Nanobody edits against a Stenotrophomonas DUF4189 protein

The target was a DUF4189 domain-containing protein from Stenotrophomonas, possibly just one domain of it.

Target sequence: MPTGKWETRWGALAQDADHQVGQNLAIGVAEVKKSKREARSLALSECQRMGGQKCKVILEYHNQCAALAGPVIGSVPLADVTTVAYRSPNEEDAKAESVRRCESEGKGRSCTVIYSACSMSEFKPFR

Starting nanobody (VHH): DVQLQASGGGSVQAGGSLRLSCVASQNIIDFFNMGWYRQVPGSQRERVALIFLNFYNSAGSVEGRFTISRDNAKNSIYLQMNNLKPEDSAVYYCRAFRGTAYWGQGTQVTVSS

Structure prediction before any mutation:
């Protein structure tokens, strides 16, 4: 007899698709939301509050982890600030793959994880 | 070694306000982001607010009642919590991120009806 159920939890990452030279890259994130719609909406609204002109969800995930990698700070011109997001059931795998993909996008590019989180299912006991 | 010390928790009546503080052992501009999380028993830590500290921007609030801010000179971030509700009762944690997460000790917030 089940004593409860696992509930899905959602995360999302959004960023400005129209980022320009000399602007900070606008990023919004959501973690551990009860629905995909809520996670997407929060990520987009956070990105917009940061001044993002054309915010788009770049990753959504559920019952998993996500990482966002970008160039090492202080060694990259703002025009070249490109991020890579990756999701995986394992947070360390998400981190490693996001960095690997980020570094593969440019000659001599060095990247690091700038954000990671998990949005794992939650067990809710029956009352 | 990164140490984060959170403070400012306590008990308050519904509708009240609290201001949480988190002091880092190093310059906060050395982190990619910092934030506030909360946790009730049986649930994951929930992000309440996040601020990116270099080259990236973010803003976060819970229903517009909470505001995150920073003071670089004091190596600190703050969470201003207004119009508190009983459902805001939780342990609140400060988090700093640079490649990995660093967590402070929790501070209890209790909001009574």
């Amino acid at each position: 007899m089940p004593t409860g159920k696992w509930e899905t939890r959602w995360g999302a990452l959004a960023q400005d698709a129209d980022h320009q030279v000399g602007q900070n890259l606008a990023i919004g994130v959501a973690e551990v939301k009860k629905s995909k719609r809520e996670a997407r909406s929060l990520a987009l609204s956070e990105c917009q509050r940061m001044g993002g002109q054309k915010c788009k969800v770049i990753l959504e995930y559920h019952n998993q982890c996500a990482a966002l990698a970008g160039p090492v700070i202080g060694s990259v011109p703002l025009a070249d600030v490109t991020t890579v997001a990756y999701r995986s059931p394992n947070e360390e795998d998400a981190k490693a793959e996001s960095v690997r993909r980020c570094e593969s996008e440019g000659k001599g590019r060095s990247c690091t994880v700038i954000y990671s989180a998990c949005s794992m299912s939650e067990f809710k006991p029956f009352r | 070694d990164v140490q984060l010390q959170a403070s400012g928790g306590g008990s308050v009546q519904a509708g009240g306000s609290l201001r949480l503080s988190c002091v880092a052992s190093q310059n906060i501009i050395d982190f990619f982001n910092m934030g506030w999380y909360r946790q009730v028993p049986g649930s994951q830590r929930e992000r309440v607010a996040l601020i990116f500290l270099n080259f990236y921007n973010s803003a976060g609030s819970v229903e517009g009642r909470f505001t995150i801010s920073r003071d670089n000179a004091k190596n600190s971030i703050y969470l201003q919590m207004n119009n508190l509700k009983p459902e805001d009762s939780a342990v609140y944690y400060c988090r700093a991120f640079r490649g990995t997460a660093y967590w402070g000790q929790g501070t209890q917030v209790t909001v009574s009806s």

The modelled site covered the target's strands at Ile27 to Val32 and Thr112 to Ser116, neighbouring loops, and helices bearing Glu46, Met50, Glu91 and Lys95. Numbering is sequential along each chain and follows no antibody scheme, and residues belong to the binder unless marked as the target's. All structures and effects on binding described here were computed, not measured. Each trial edited the working design, the best one up to that point.

Trial 1. F52Y, Y56I and S58K changed CDR2, where Phe52 rested on target Ile27, Tyr56 lay against target Ile73 and Ile114, and Ser58 grazed target Ile27 and Met50. The edits were predicted to weaken binding greatly and were dropped. The variant could not be placed reliably, so contacts offered no explanation.

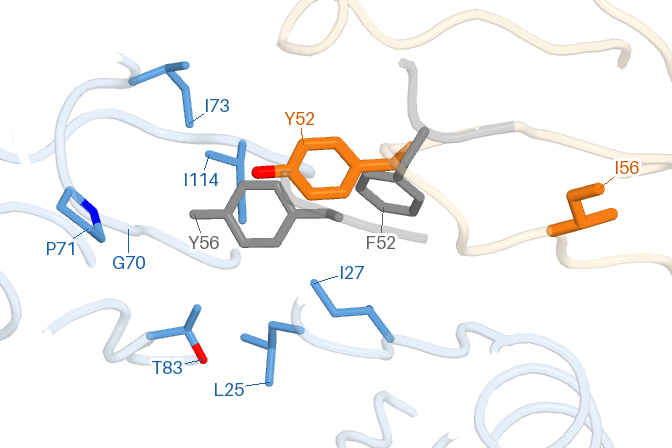
F52Y and Y56I overlaid on the earlier pose near target Ile27, Ile73 and Ile114, with old side chains gray, new ones orange and target residues blue. Each close-up shows one of several predicted models, with close polar atoms joined by dashes; the discussion ignores those that don't recur across predictions.

Trial 2. L50G, F55R and G99S spanned CDR2 and CDR3. Phe55 paired its backbone with target Leu25 and contacted target Ile73 and Leu78, while Leu50 and Gly99 made only glancing contact. The variant scored below the starting design, which was retained. Its pose was uncertain, though a charged arginine may have suited that nonpolar patch poorly.

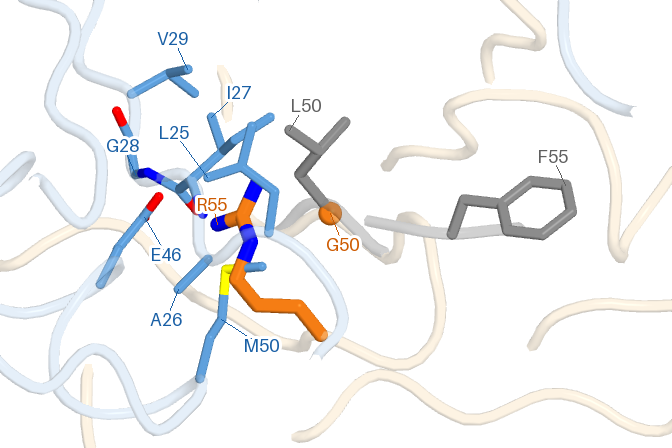
F55R and L50G overlaid on the earlier pose near target Leu25, Ile27 and Val29.

Trial 3. F32N in CDR1 came with R98N and G99N in CDR3. Phe32 lay against target Ile73, Thr112 and Ile114, Arg98 had no stable contact, and Gly99 grazed target Lys95 and Val113. Predicted to strengthen binding, this variant became the working design. Asn32 kept contact with target Ile114 and hydrogen-bonded to the backbone of target Val113, while the Asn99 backbone bonded to target Lys95. A small amide may suit exposed strand backbone better than a phenyl ring, although no edit was tested alone.

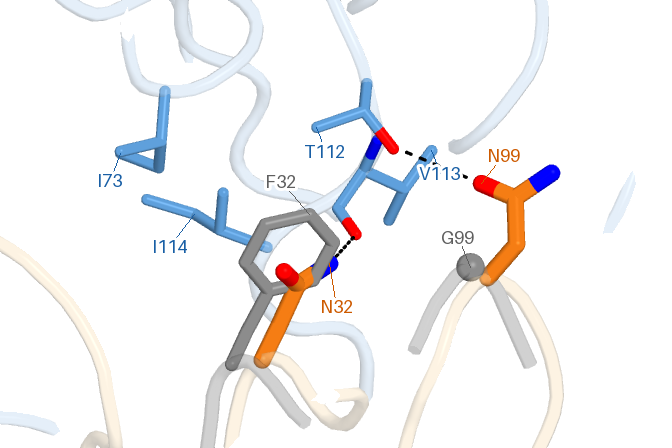
F32N and G99N beside target Ile73, Thr112, Val113 and Ile114.

Trial 4. The edits were N32G, L50F and Y56W. Asn32 bonded to target Val113, and Leu50 brushed target Val29 and Tyr115. Tyr56 bonded to the backbone of target Leu25 and Pro71 and lay against target Ile73, Val81 and Ile114. The variant scored far below the working design and was discarded. No dependable pose emerged, leaving the lost amide or crowding by larger rings as guesses at the cause.

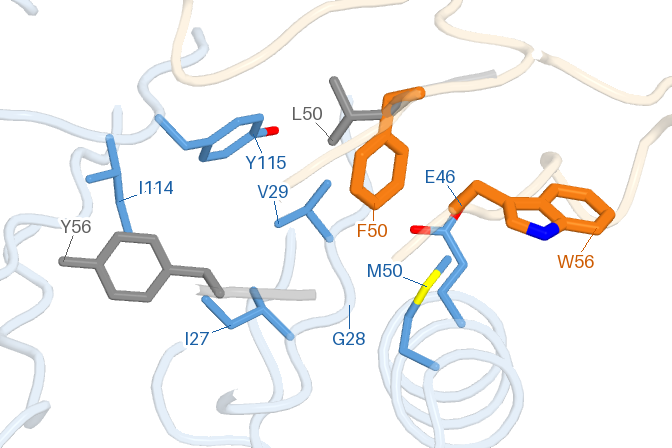
Y56W and L50F overlaid on the earlier pose near target Val29, Ile114 and Tyr115.

Trial 5. M34L, F55Q and N57S were combined. Met34 had no stable contact, Phe55 rested on target Ile73 and Leu78, and Asn57 on target Met50. The set was predicted to be beneficial and was carried forward. Gln55 contacted target Leu78 and Val81 and paired backbones with target Leu25. Ser57 paired likewise with target Leu25 and Ile27, while Leu34 stayed out of contact. Framework Tyr37 gained a hydrogen bond to target Glu31 as Arg47 lost its salt bridge there. Better backbone pairing along CDR2 may have outweighed that loss.

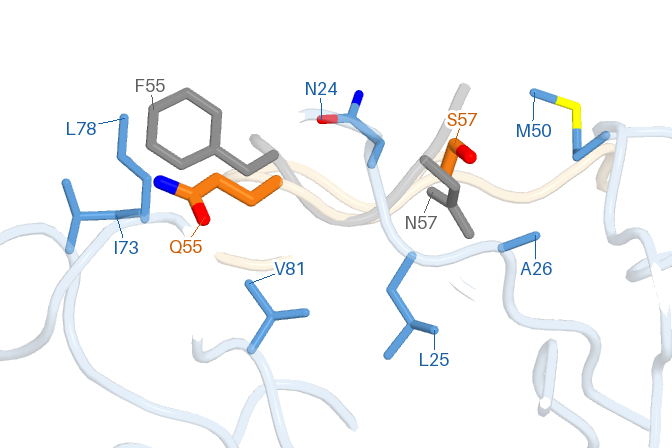
F55Q and N57S beside target Leu25, Met50, Leu78 and Val81.

Trial 6. F52V, S57M and F97Y altered both CDR2 and CDR3. Phe52 contacted target Ile27, Val29 and Tyr115, Ser57 paired with target Leu25 and Ile27, and Phe97 lay along target Val113 to Ser116. Binding was predicted to weaken sharply, so the working design stood. In a shifted pose, Val52 met target Ile27 and Ile114, Met57 lacked the backbone pairing, and Tyr97 rested only on target Lys95 and Val113. A looser fit along both strands was a plausible cause.

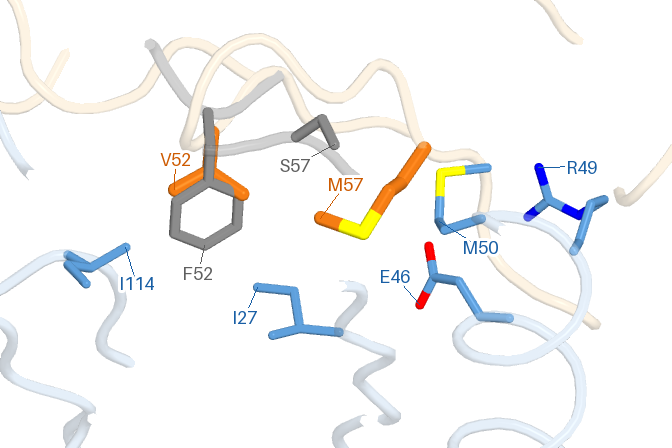
S57M and F52V near target Ile27, Met50 and Ile114, with the old binder overlaid on the new pose.

Trial 7. N32Q and S57L enlarged the residues bonded to target Val113 and to target Leu25 and Ile27, while A59S changed one nestled against target Glu46, Arg49 and Met50. The edits were predicted to be deleterious and were not kept. Gln32 and Leu57 still touched the target but lacked those hydrogen bonds, and Ser59 only brushed target Met50. Gln55 also lost its pairing, suggesting that side-chain packing did not make up for lost bonds to the target backbone.

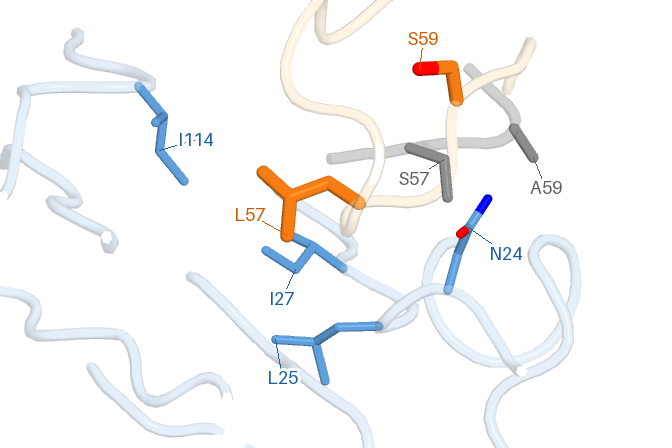
S57L and A59S near target Leu25, Ile27 and Ile114, with the old binder overlaid on the new pose.

Trial 8. N32F restored the original ring, alongside F97G and N99H. Asn32 bonded to target Val113, Phe97 covered target Val113 to Ser116, and Asn99 bonded to target Lys95. This variant scored far below the working design and was set aside. Its pose was unreliable, but glycine at position 97 would presumably have left the strand uncovered.

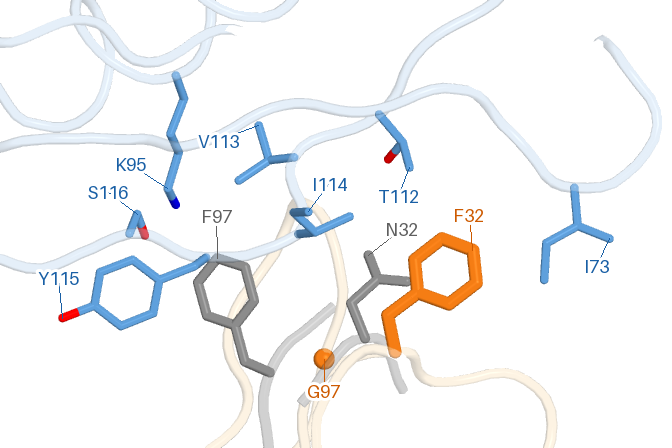
N32F and F97G with target Ile73 and Thr112 to Ser116.

Trial 9. F52L, F97L and A101G each reduced side-chain size. Phe52 contacted target Ile27, Val29 and Tyr115, Phe97 covered target Val113 to Ser116, and Ala101 had no stable contact. The combination was predicted to strengthen binding and became the working design. The pose shifted, placing Leu52 on target Ile27 and Ile114, Leu97 on target Val113, Tyr115 and Ser116, and Gly101 lightly against target Lys95. Leu53 reached target Ile114, and Arg47 moved its salt bridge from target Glu46 to target Glu31. The leucines may have allowed a better seating while preserving nonpolar contact.

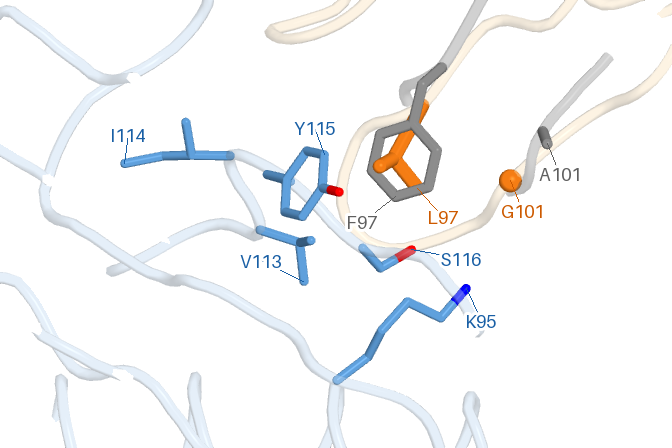
F97L and A101G beside target Lys95, Val113, Tyr115 and Ser116.

Trial 10. D30E, F31Y and N32R changed CDR1. Asp30 and Phe31 grazed target Ile73 and Gly74 respectively, while Asn32 now hydrogen-bonded to target Gly74, Thr112 and Val113. The variant scored below the working design and was dropped. Glu30 and Tyr31 made no stable contact, and Arg32 instead bonded to the backbone of target Pro71 and lay on target Ile73. Arginine was probably too long to reproduce the asparagine's bonds.

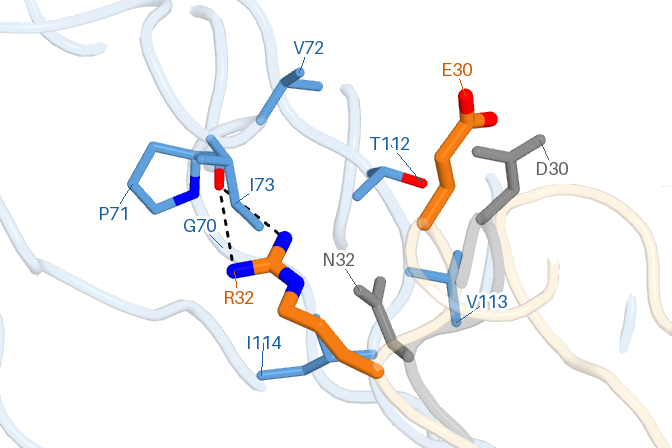
N32R and D30E beside target Pro71, Ile73, Thr112 and Val113.

Trial 11. L50F, N54M and L97I were made together. Leu50 brushed target Val29, Asn54 touched target Ser75, and Leu97 sat on target Val113, Tyr115 and Ser116. They were predicted to be strongly deleterious and were discarded. Phe50 settled on target Val29 and Met54 stayed on target Ser75, but Ile97 scarcely reached the strand, and Asn33, Arg95 and Asn99 lost hydrogen bonds. Isoleucine branches closer to the backbone than leucine, which may have unsettled CDR3.

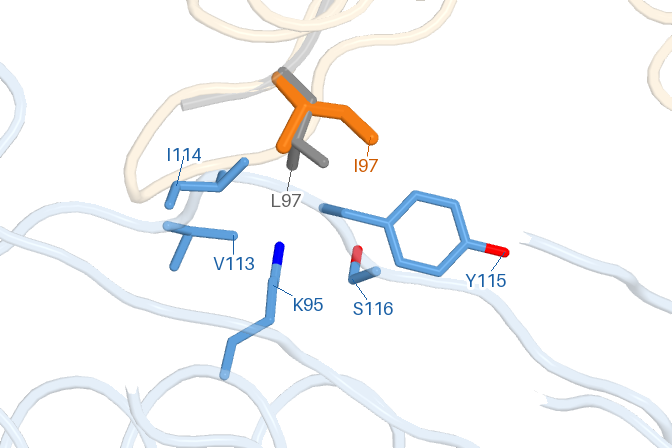
L97I beside target Val113, Tyr115 and Ser116.

Trial 12. F31L and Y56I changed residues with only marginal contacts, whereas R95L replaced a CDR3 arginine that formed a salt bridge with target Glu91 and hydrogen-bonded to the backbone and side chain of target Ser116. A large weakening of binding was predicted, and the working design stayed. None of the new residues made stable contact, and Asn32 lost its bond to target Val113. Leucine cannot supply arginine's polar interactions, and a new bridge from Arg45 to target Glu91 apparently did not compensate.

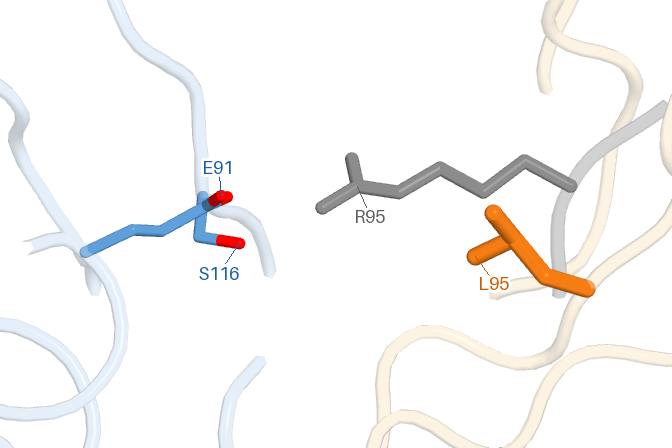
R95L with target Glu91 and Ser116.

Trial 13. The edits were S57T, R95E and N99R. Ser57 by now only skimmed the helix around target Arg49, Arg95 held target Glu91 and Ser116, and Asn99 bonded to target Lys95 and Val113. Scoring far below the working design, the variant was dropped. Thr57 remained marginal, and Arg99 formed a salt bridge with target Glu103 and bonded to target Cys111 and Thr112. Glu95 had no stable contact, plausibly because the like-charged target Glu91 repelled it.

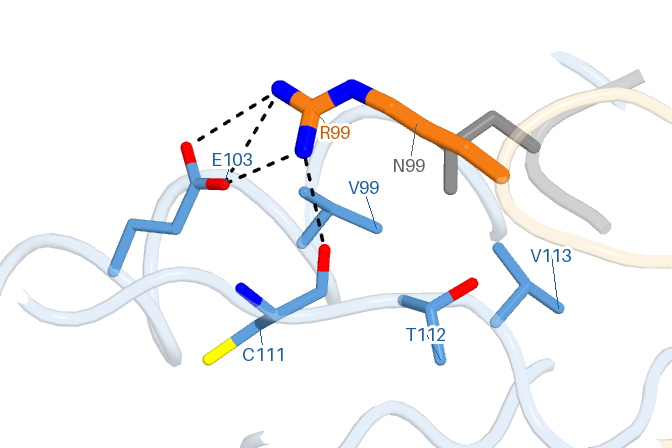
N99R beside target Glu103, Cys111 and Thr112.

Trial 14. I29L, L53K and R95E touched all three CDRs. Ile29 grazed target Gly74, Leu53 rested on target Ile114, and Arg95 engaged target Glu91 and Ser116. The set was predicted to weaken binding greatly and was not adopted. The pose shifted, with Lys53 on target Ile73 and neither Leu29 nor Glu95 in stable contact. Both the charge reversal and the loss of a nonpolar partner for target Ile114 may have contributed.

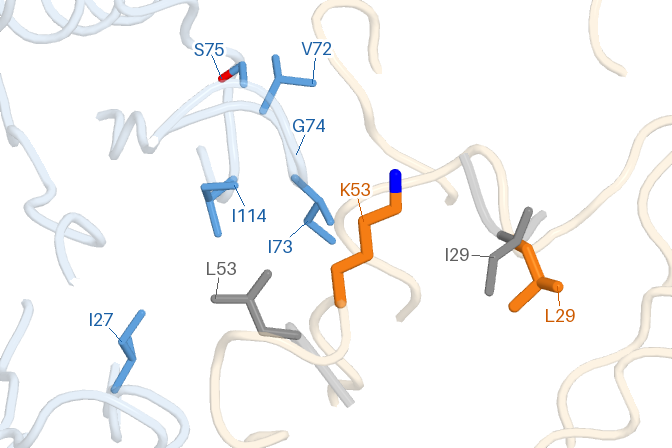
L53K and I29L near target Ile73, Gly74 and Ile114.

Trial 15. D30Y, R95Y and N98F introduced aromatic rings. Asp30 and Asn98 lightly touched target Ile73 and Val113 respectively, and Arg95 bonded to target Glu91 and Ser116. The edits were predicted to be highly deleterious, leaving the working design unchanged. Tyr30 merely brushed target Ser75, Tyr95 brushed target Ser116, and Phe98 found no stable partner. The rings seemingly added too little packing to offset the lost polar bonds.

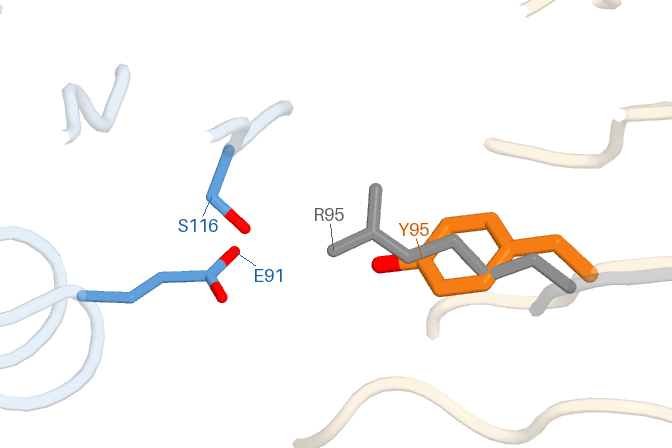
R95Y with target Glu91 and Ser116.

Trial 16. L53I, S58E and R95Q were combined. Leu53 lay on target Ile114, Ser58 had no stable contact, and Arg95 held target Glu91 and Ser116. The variant scored below the working design and was not kept. None of the new residues engaged the target steadily, and Leu97 lost contact with target Ser116. Glutamine, although polar, probably lacked the reach and charge to stand in for arginine.

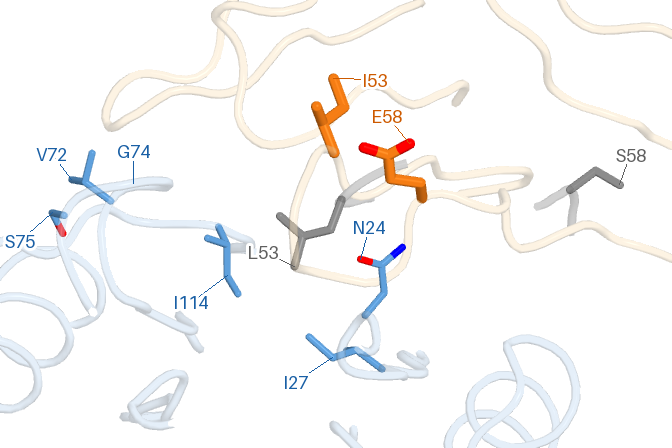
L53I and S58E near target Ile27, Ser75 and Ile114.

Trial 17. N33M, R95Y and N99K each replaced a hydrogen-bonding residue. Asn33 bonded to the backbone of target Ile114, Arg95 to target Glu91 and Ser116, and Asn99 to target Lys95 and Val113. Binding was predicted to weaken substantially, and the edits were dropped. Met33 rested on target Tyr115, while Tyr95 and Lys99 made only glancing contact. The loss of polar bonds along the strand was the likely reason.

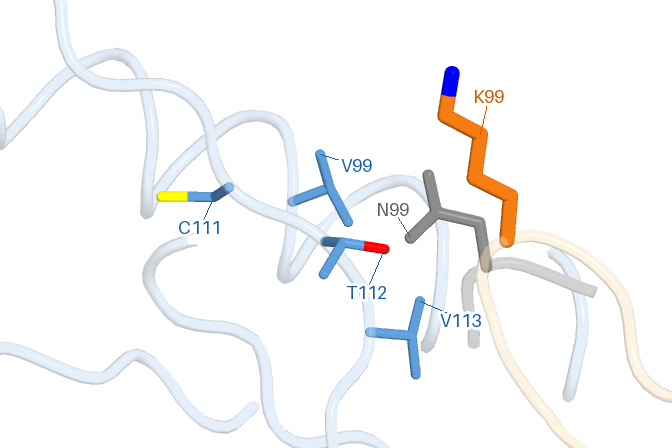
N99K near target Val99, Cys111, Thr112 and Val113.

The best design came from trial 9 and carried F32N, M34L, F52L, F55Q, N57S, F97L, R98N, G99N and A101G. It scored far above the starting design, and its interface was predicted with confidence.

Final sequence: DVQLQASGGGSVQAGGSLRLSCVASQNIIDFNNLGWYRQVPGSQRERVALILLNQYSSAGSVEGRFTISRDNAKNSIYLQMNNLKPEDSAVYYCRALNNTGYWGQGTQVTVSS

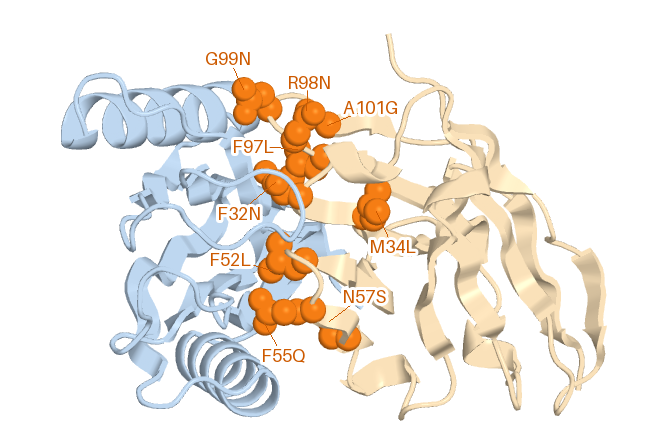
The final complex, with the target pale blue, the binder pale orange and side chains that differ from the start as orange spheres.

The predictions favored a binder that hydrogen-bonded to the target's exposed backbone and covered nearby nonpolar side chains with moderately sized ones. Because edits always came in groups, preferences at single positions remain inferences. Short amides suited positions 32, 33 and 99, facing target Thr112 to Ile114, and Gln55 bonded to the backbone of target Leu25 and Ile27. Leucines at 52, 53 and 97 covered target Ile27, Val113, Ile114 and Tyr115. Position 95 favored a long, positive arginine reaching target Glu91 and Ser116, and every variant that replaced it scored lower. Framework Gln44 and Arg47, never edited, added bonds to target Met120 and Glu122 and to target Val29 and Glu31, respectively.

Besides the loss of Arg95, the predictions disfavored sets with glycine or longer side chains at 32, glycine, isoleucine or tyrosine at 97, lysine or isoleucine at 53, phenylalanine at 50, or bulky nonpolar residues at 57. New salt bridges elsewhere did not rescue variants that gave up the central polar contacts.